# Editing an antibody Fv against YybR

YybR is a putative bacterial transcriptional regulator of the helix-turn-helix type. The sequence used here, which may be one domain of the protein, is: MKPTNAIQAQPTIFCPVNTTLDIIGGKWKALIIYHLINGTQRFNSLQRSMAGITQRMLTLQLRELEADGLIHREVYPVIPPKVEYSLTAFGRTLLPVIYAMHAWGVAYREECERIQSTKTHE

The binder is an antibody Fv whose heavy and light variable domains start as: VH: QITLKESGPTLVKPTQTLTLTCTFSGFSLNDPFISISWIRQPPGKALEWLALIFYNDGTRNNPSLKSRLTVTKDTSKNQVVLTMTNMDPVDTATYYCARGYRPYNYDYWGQGTLVTVSS VL: DIQMTQSPSSLSTSVGDRVTITCRASQGIYAFLAWYQQKPGKAPKLLIYEASNLQSGVASRFSGSGSGTDFTFTISSLQPEDVATYFCQQTLELPTTFGQGTKLEIK

Predicted starting complex, target first:
Amino acid sequence: MKPTNAIQAQPTIFCPVNTTLDIIGGKWKALIIYHLINGTQRFNSLQRSMAGITQRMLTLQLRELEADGLIHREVYPVIPPKVEYSLTAFGRTLLPVIYAMHAWGVAYREECERIQSTKTHE
Amino acid sequence: QITLKESGPTLVKPTQTLTLTCTFSGFSLNDPFISISWIRQPPGKALEWLALIFYNDGTRNNPSLKSRLTVTKDTSKNQVVLTMTNMDPVDTATYYCARGYRPYNYDYWGQGTLVTVSS
Amino acid sequence: DIQMTQSPSSLSTSVGDRVTITCRASQGIYAFLAWYQQKPGKAPKLLIYEASNLQSGVASRFSGSGSGTDFTFTISSLQPEDVATYFCQQTLELPTTFGQGTKLEIK
């Protein structure tokens, strides 16, 4: 009745790359960090910088980044309330990762252009 | 070719307002990796960061000088302007504008302009 | 504000010697530290960013190391053109802050 041997699937126990993807994976989180590099931003400023993100999605992304200790949300007691987002000190340690992602994206576009140029001369 | 150049008065009287212009070329402030900072150096002393400006009209001022500093930009002229109020002889320094990358590493600097504050 | 303390304040040594300058941050800054060279009457020149990365176009005799609060800048073999003031900068947070500098001279 029972299988004679269950090949034990190695649990995905730990991969540092997977840890990084769990924290900043998806379309938006790395872009949010990218737009916070030089300083604080308000919600609407972030939303305008990222074409296609909804208010609901941005709210969720910011909440998750805050819960992971990567950004800080500051509320100023003025009228109307002023809310700003910034990278925490630990959050800033992701900047070399963001820079590498950007550099690779540039290199990828250049490679795609090289391939397209070769095809059009056939 | 990336360049920055400071311009403005070299002599200012105490209590007057200093206005300095940084004219830059070869890069854009639309890149979130990039900023322009104003940094000063009193004769024989350490550099002191004053303020920066980045994309989306974002600015930050050194808290120790916050109420005295305003930074604006004119993207049509590739210019950043520093305004510093109530000048005092201790503000005598060489004033630089510099490009910040990643984000506060200053890889390109203007030549600097010495501003002397005296009667 | 994060204070940067640099030592020594001045150094006189011979061409070909190894030069070591240290920089200490008043709190942990991870690897967010830069090193600059400044010659009299000139703007600073970025040599090292993020503690150990050599800026493009900078000679390989310059190097940096460290993390946290303690950082070291090294010139492996001093050249005559290296006479200058050298200083560190924390790049973690604003206001970004600079060391007082080390004046390097040749005997």
């Amino acid at each position: 009745m029972k299988p004679t041997n269950a090949i034990q699937a190695q649990p995905t126990i730990f991969c540092p790359v997977n840890t990084t993807l769990d924290i900043i994976g998806g379309k938006w989180k790395a872009l949010i960090i990218y737009h916070l590099i030089n300083g604080t931003q308000r919600f609407n400023s972030l939303q305008r910088s990222m074409a296609g993100i909804t208010q609901r999605m941005l709210t969720l992304q910011l909440r998750e980044l805050e819960a992971d200790g990567l950004i800080h949300r500051e509320v100023y007691p003025v009228i109307p309330p002023k809310v700003e987002y910034s990278l925490t000190a630990f959050g800033r340690t992701l900047l070399p990762v963001i820079y590498a992602m950007h550099a690779w994206g540039v290199a990828y576009r250049e490679e795609c252009e090289r391939i397209q140029s070769t095809k059009t001369h056939e | 070719q990336i360049t920055l150049k400071e311009s403005g008065p070299t002599l200012v009287k105490p209590t007057q307002t200093l206005t300095l212009t940084c004219t830059f070329s070869g890069f854009s402030l639309n890149d979130p990796f990039i900023s322009i900072s104003w940094i000063r150096q009193p004769p024989g002393k350490a550099l002191e960061w004053l303020a920066l400006i980045f994309y989306n009209d974002g600015t930050r001022n050194n808290p120790s000088l916050k109420s005295r500093l305003t930074v604006t930009k004119d993207t049509s002229k590739n210019q950043v302007v520093l305004t510093m109020t109530n000048m005092d002889p201790v503000d005598t320094a060489t004033y630089y504008c510099a490009r910040g990358y990643r984000p506060y590493n200053y890889d390109y600097w203007g030549q600097g302009t010495l501003v002397t504050v005296s009667s | 504000d994060i204070q940067m303390t640099q030592s020594p304040s001045s150094l006189s040594t011979s061409v070909g010697d190894r030069v070591t300058i240290t920089c200490r941050a008043s709190q942990g800054i991870y690897a967010f530290l830069a090193w600059y060279q400044q010659k009299p009457g000139k703007a600073p020149k970025l040599l090292i960013y993020e503690a150990s990365n050599l800026q493009s176009g900078v000679a390989s005799r310059f190097s940096g190391s460290g993390s946290g609060t303690d950082f070291t800048f090294t010139i492996s073999s001093l050249q005559p053109e290296d006479v200058a003031t050298y200083f560190c900068q924390q790049t973690l947070e604003l206001p970004t802050t600079f060391g007082q500098g080390t004046k390097l001279e040749i005997k």

The site is largely helical and joins two stretches of the target, one around Y34 to G39 and the other from A89 to H102. At the start, heavy CDR-H2 faces the first stretch, the light chain faces the second, and heavy CDR-H1 and CDR-H3 reach both. Numbering runs sequentially along each chain, with no antibody scheme applied.

All structures and effects on binding are computed, not measured. Each step edits the parent sequence, meaning the best design so far, and is compared with it.

1. What does heavy F54L do in CDR-H2? It is expected to reduce affinity. The phenylalanine lies against target N38 and G39, whereas leucine reaches only N38. Heavy I34 also loses its hydrogen bond to target N38, and heavy Y55 loses those to target Q41 and the H35 backbone. The flat ring may help seat these loops, and it stays.

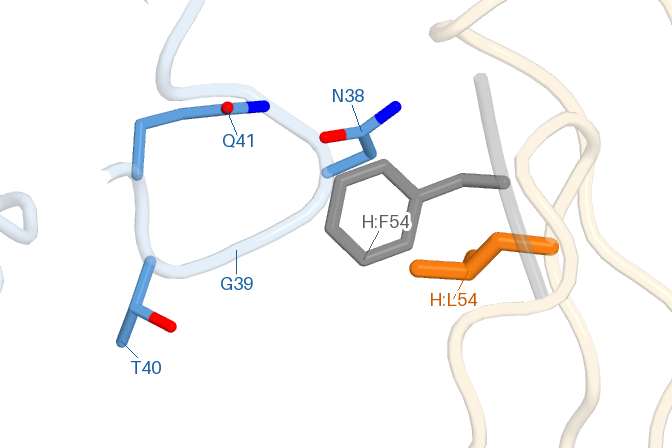
Heavy F54L beside target N38, G39, T40 and Q41, with the old side chain gray, the new one orange and target residues blue. Each close-up shows one of several predicted models, with close polar atoms joined by dashes; the text goes by what most predictions agree on, which may be fewer bonds.

2. How do heavy P32L in CDR-H1 and heavy P103L in CDR-H3 fare together? Predicted affinity is about the same, so neither is kept. Heavy L32 retains the proline's contacts and adds target I37 and a backbone hydrogen bond to target Y34, while heavy 103 shifts from target I37 to L95. Nearby, heavy R60 gains a hydrogen bond, but heavy I34, F54 and Y55 lose contacts. Gains and losses may cancel.

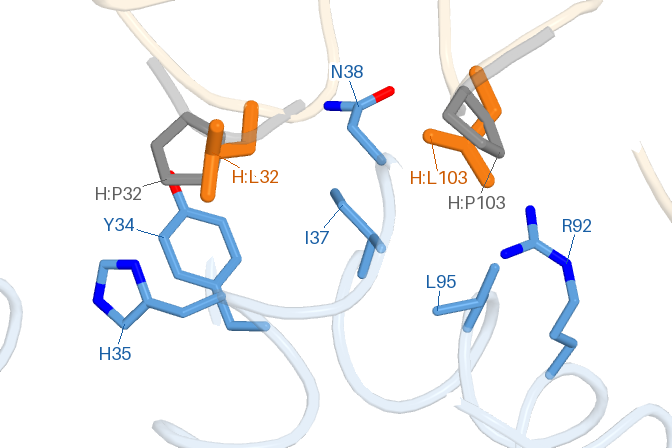
Heavy P32L and P103L with target Y34, H35, I37, N38, R92 and L95.

3. What about heavy R102V in CDR-H3 with light L92Q in CDR-L3? The pair comes out far behind in the prediction and is dropped. In the parent sequence, heavy R102 rests on target Y99, and light L92 lies against target A89 and R92, with a backbone hydrogen bond to the latter. The variant cannot be placed reliably on the target, so lost packing is only a possible cause, and neither edit can be singled out.

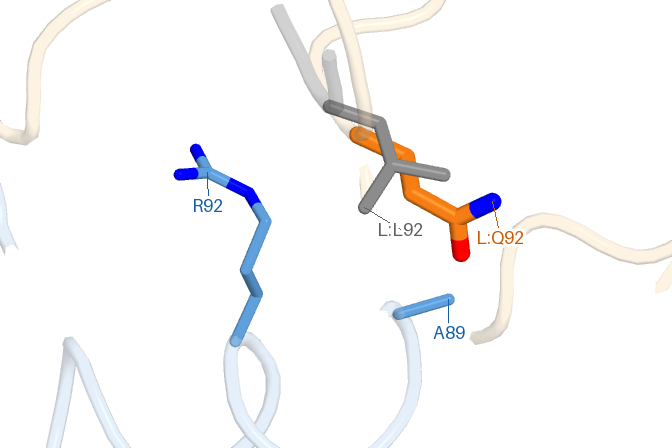
Light L92Q with target A89 and R92.

4. Does removing a hydroxyl from CDR-H3, through heavy Y101F, matter? The prediction is essentially level, and the parent sequence stands. The tyrosine only grazes target Y99, and phenylalanine makes no lasting contact. Hydrogen bonds from heavy Y55 to target Q41 and from heavy R60 to target T40 disappear, which suggests that they contribute little here.

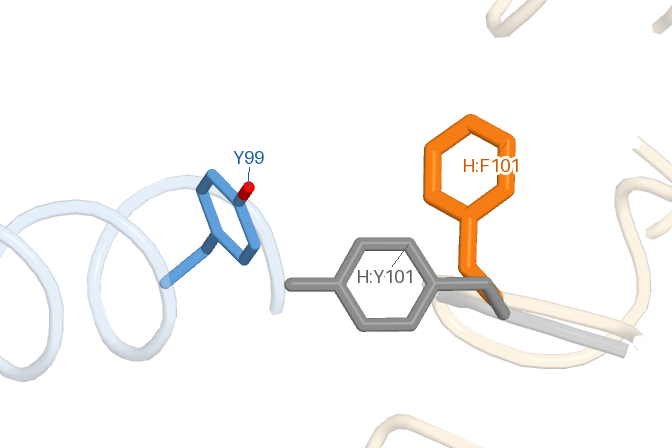
Heavy Y101F with target Y99.

5. What follows from heavy D31T and I34R, both in CDR-H1? This variant is predicted to bind much more weakly and is set aside. Heavy D31 only brushes target Y34, while heavy I34 makes a backbone hydrogen bond to target N38. No dependable model of the new complex emerges. A long, charged arginine in place of isoleucine could disturb the loop, though the edits are not tested apart.

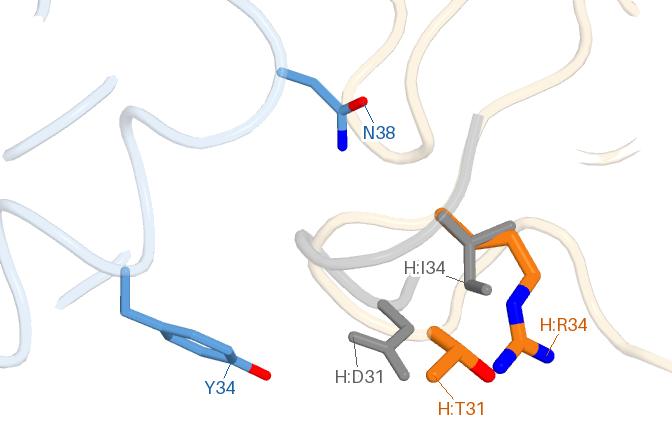
Heavy D31T and I34R, overlaid on the earlier design's pose, with target Y34 and N38.

6. How does heavy D31N fare alongside light A31K in CDR-L1? Together they are expected to enhance affinity, and both enter the parent sequence. Heavy N31 skims target Y34 just as the aspartate does, and light 31 has no stable target contact before or after. Heavy P32 gains packing against target I37, while heavy I34, F54 and Y55 lose contacts. Both edits make the binder's charge more positive, but the contacts do not explain the gain.

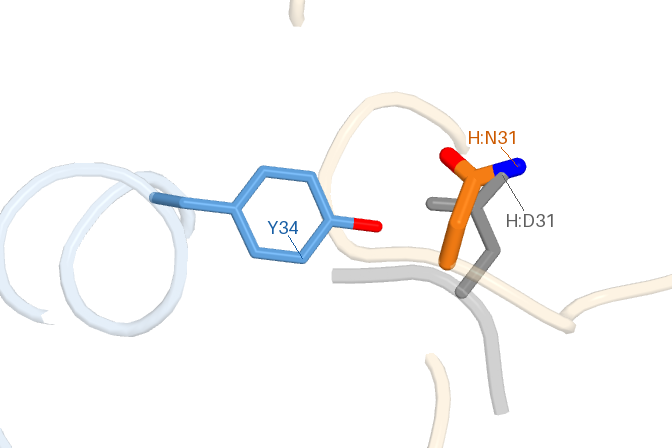
Heavy D31N with target Y34.

7. What happens with heavy P32R and, in CDR-L1, light F32H? Predicted affinity falls sharply, and both are discarded. Heavy P32 sits against target Y34 and I37, and light F32 against target R92 and T93. The variant has no trustworthy placement to compare with this. More polar side chains may suit these packing roles poorly, but either edit could be responsible.

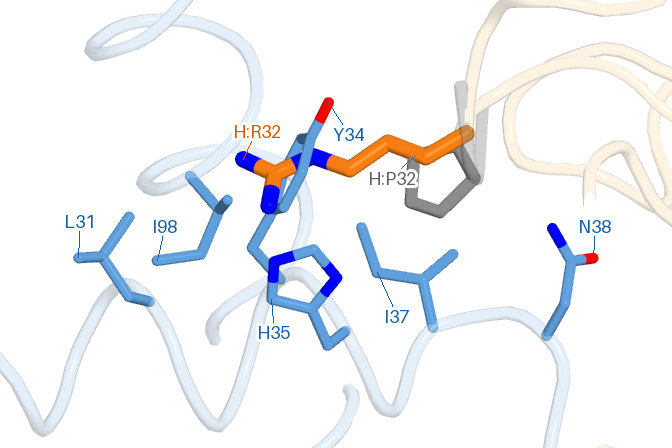
Heavy P32R, overlaid on the earlier design's pose, with target L31, Y34, H35, I37, N38 and I98.

8. And heavy P32F on its own? It comes out behind in the prediction, so proline stays. Phenylalanine still meets target Y34 and I37 but lacks the backbone hydrogen bond to target N38. Heavy F33 loses target I98, and heavy Y101 loses the packing and hydrogen bond it makes with target Y99 in the current parent sequence. The bulky ring may displace its neighbours.

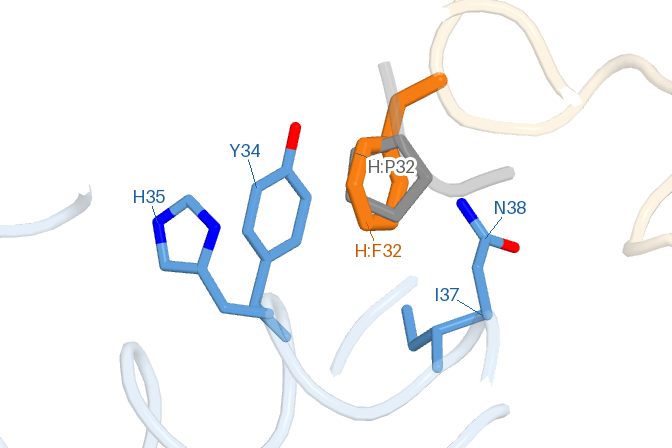
Heavy P32F with target Y34, H35, I37 and N38.

9. What does light L92E do next to target R92? It is expected to reduce affinity greatly and is not kept. Glutamate can pair with arginine in principle, but no reliable bound arrangement is found. The leucine it replaces presses against target A89 and R92, so nonpolar packing seems to matter more at this position than opposite charge.

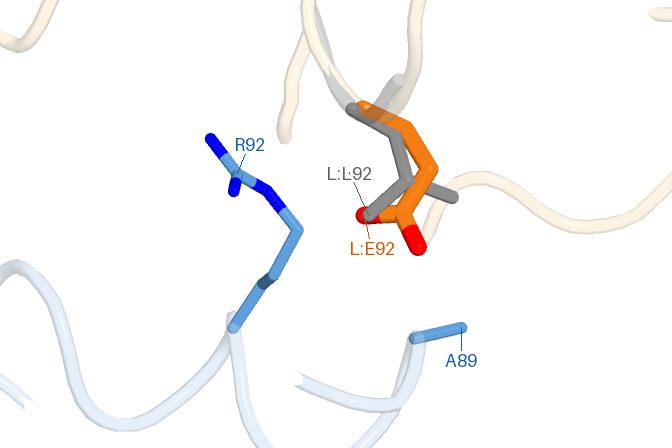
Light L92E, overlaid on the earlier design's pose, with target A89 and R92.

10. How does heavy Y101F combine with light L92F? The variant is predicted to bind more weakly, leaving the parent sequence unchanged. Heavy F101 gives up the tyrosine's hydrogen bond and packing with target Y99. Light F92 keeps target A89 and the backbone hydrogen bond to target R92, but no longer packs against that arginine. A ring may fit here less well than leucine, although the loss could come from either edit.

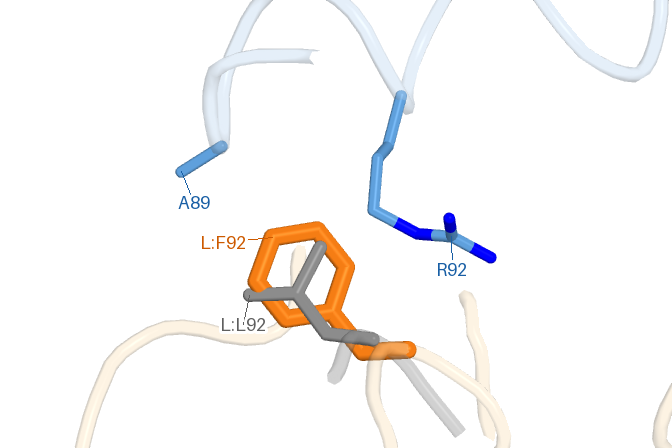
Light L92F with target A89 and R92.

11. What comes of light F32R with light L92M? They land far behind in the prediction, and neither is retained. Both original side chains lean on target R92, with light F32 also touching target T93 and light L92 touching target A89. The variant's position is too uncertain to read contacts from. Repulsion between the new arginine and target R92 is plausible, but methionine may also contribute.

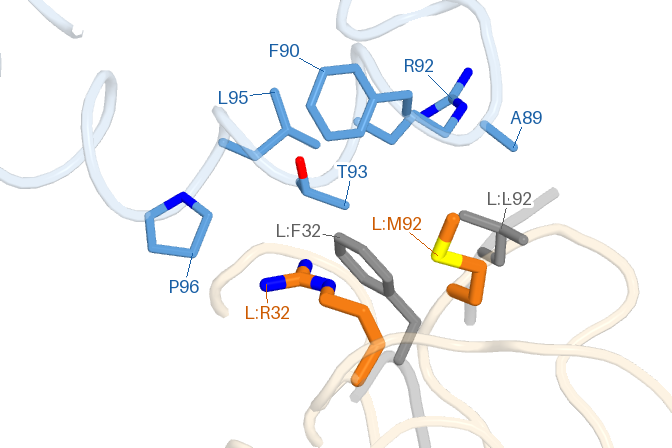
Light L92M and F32R with target A89, F90, R92, T93, L95 and P96.

12. What is the effect of heavy Y101V? The design is predicted to bind more tightly and becomes the parent sequence. Valine loses the tyrosine's hydrogen bond and packing with target Y99 and has no persistent target contact, yet light F32 now reaches target P96. The benefit is probably indirect: a smaller, branched residue may let the neighbouring loops settle differently.

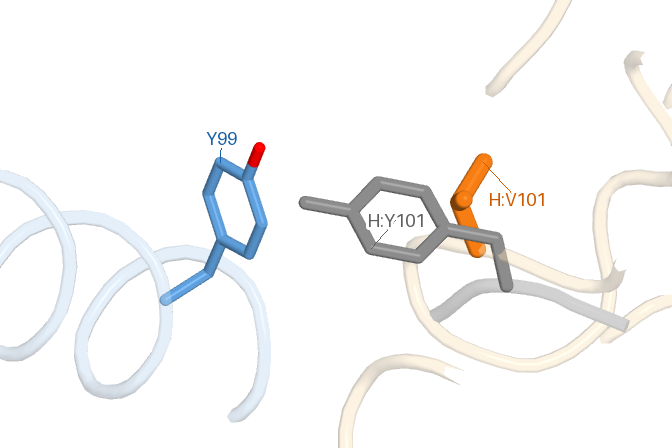
Heavy Y101V with target Y99.

13. Where does heavy P32M lead when paired with light E50M in CDR-L2? A large reduction in affinity is expected, and the pair is dropped. Heavy M32 adds target H35 to the packing, and its backbone hydrogen bond moves from target N38 to Y34. Light 50 scarcely reaches target P96 in either form. Heavy Y55 loses its hydrogen bond to target H35, and light F32 loses target P96. These modest shifts do not clearly account for so large a fall.

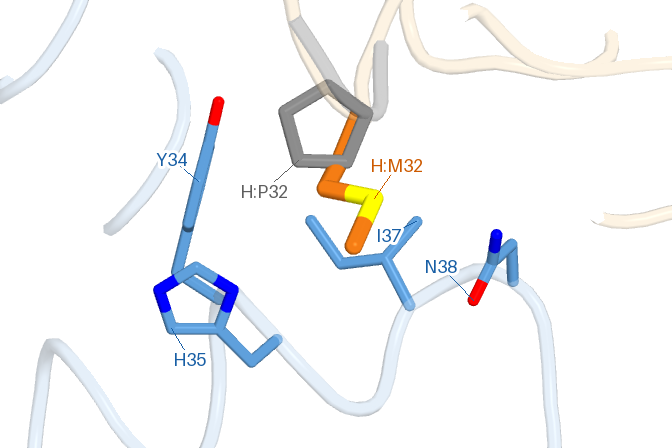
Heavy P32M with target Y34, H35, I37 and N38.

14. What about heavy R60Q in CDR-H2 with heavy R102W? Binding is predicted to be far weaker, so neither is carried forward. Heavy Q60 keeps a hydrogen bond to the target N38 backbone but loses the arginine's contacts with target G39 and T40. Heavy W102 touches target P96 as well as Y99, while light F32 loses target P96 and light Y30 loses target A89. Tryptophan may crowd the light chain, or the shorter glutamine may be the cost.

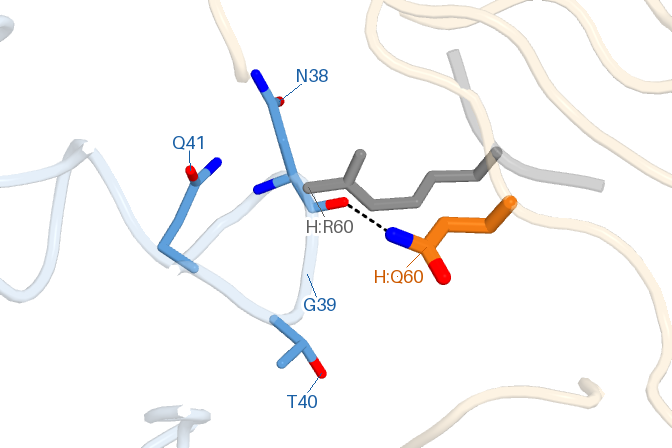
Heavy R60Q with target N38, G39, T40 and Q41.

15. How does heavy P32L fare with heavy R102I? The pair comes out ahead in the prediction, and both are kept. Heavy L32 extends the proline's packing from target Y34 and I37 to include H35 and N38, and its backbone hydrogen bond moves to target Y34. Heavy I102 covers target L95, P96 and Y99, where arginine meets only Y99. Heavy F54 gains target I37 and light E50 gains target P96, although heavy Y55 and R60 lose contacts. A better nonpolar fit is a likely reason, but neither edit is tested alone.

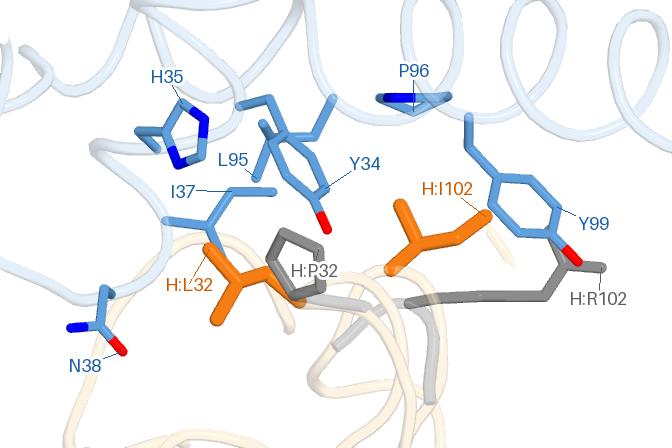
Heavy P32L and R102I with target Y34, H35, I37, N38, L95, P96 and Y99.

The best design overall is the one from step 15, carrying heavy D31N, P32L, Y101V and R102I with light A31K. It is predicted to bind far more tightly than the start, with moderate confidence in the modelled interface.

Its sequence is: VH: QITLKESGPTLVKPTQTLTLTCTFSGFSLNNLFISISWIRQPPGKALEWLALIFYNDGTRNNPSLKSRLTVTKDTSKNQVVLTMTNMDPVDTATYYCARGVIPYNYDYWGQGTLVTVSS VL: DIQMTQSPSSLSTSVGDRVTITCRASQGIYKFLAWYQQKPGKAPKLLIYEASNLQSGVASRFSGSGSGTDFTFTISSLQPEDVATYFCQQTLELPTTFGQGTKLEIK

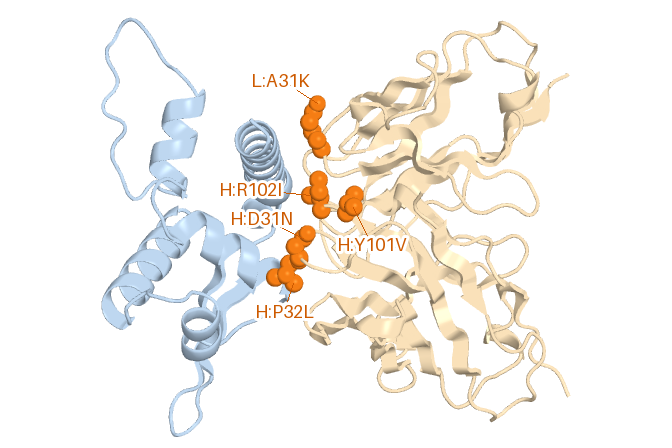
The whole final complex, with the target pale blue, the binder pale orange and the side chains that differ from the start as orange spheres.

The predictions favor a binder that covers the target's nonpolar helical surface with well-fitted hydrophobic side chains. Aromatic heavy F33 bridges target Y34 and I37 to I98, Y99 and H102, and heavy P103 also touches target I37. Leucine at heavy 32 and isoleucine at heavy 102 are favored as a pair. Heavy 54 does better with phenylalanine than leucine, and heavy 101 with valine than tyrosine, even at the cost of a hydrogen bond.

On the light chain, the modelled interface uses the rings of Y30 and F32 against target F90, T93 and P96. Target R92 takes a backbone hydrogen bond from light L92 and a salt bridge from light E93. Every variant that replaces light L92 falls behind in the prediction, though only glutamate is tried alone.

The clearest things to avoid are therefore an acid at light 92, phenylalanine at heavy 32 and loss of the ring at heavy 54. Less certainly, because the edits come in pairs, the predictions also disfavor polar replacements for light F32, arginine at heavy 32 or 34, and the methionine pair at heavy 32 and light 50. Tryptophan at heavy 102 with glutamine at heavy 60 also fares poorly, which suggests that hydrophobic bulk alone is not enough and that shape matters too.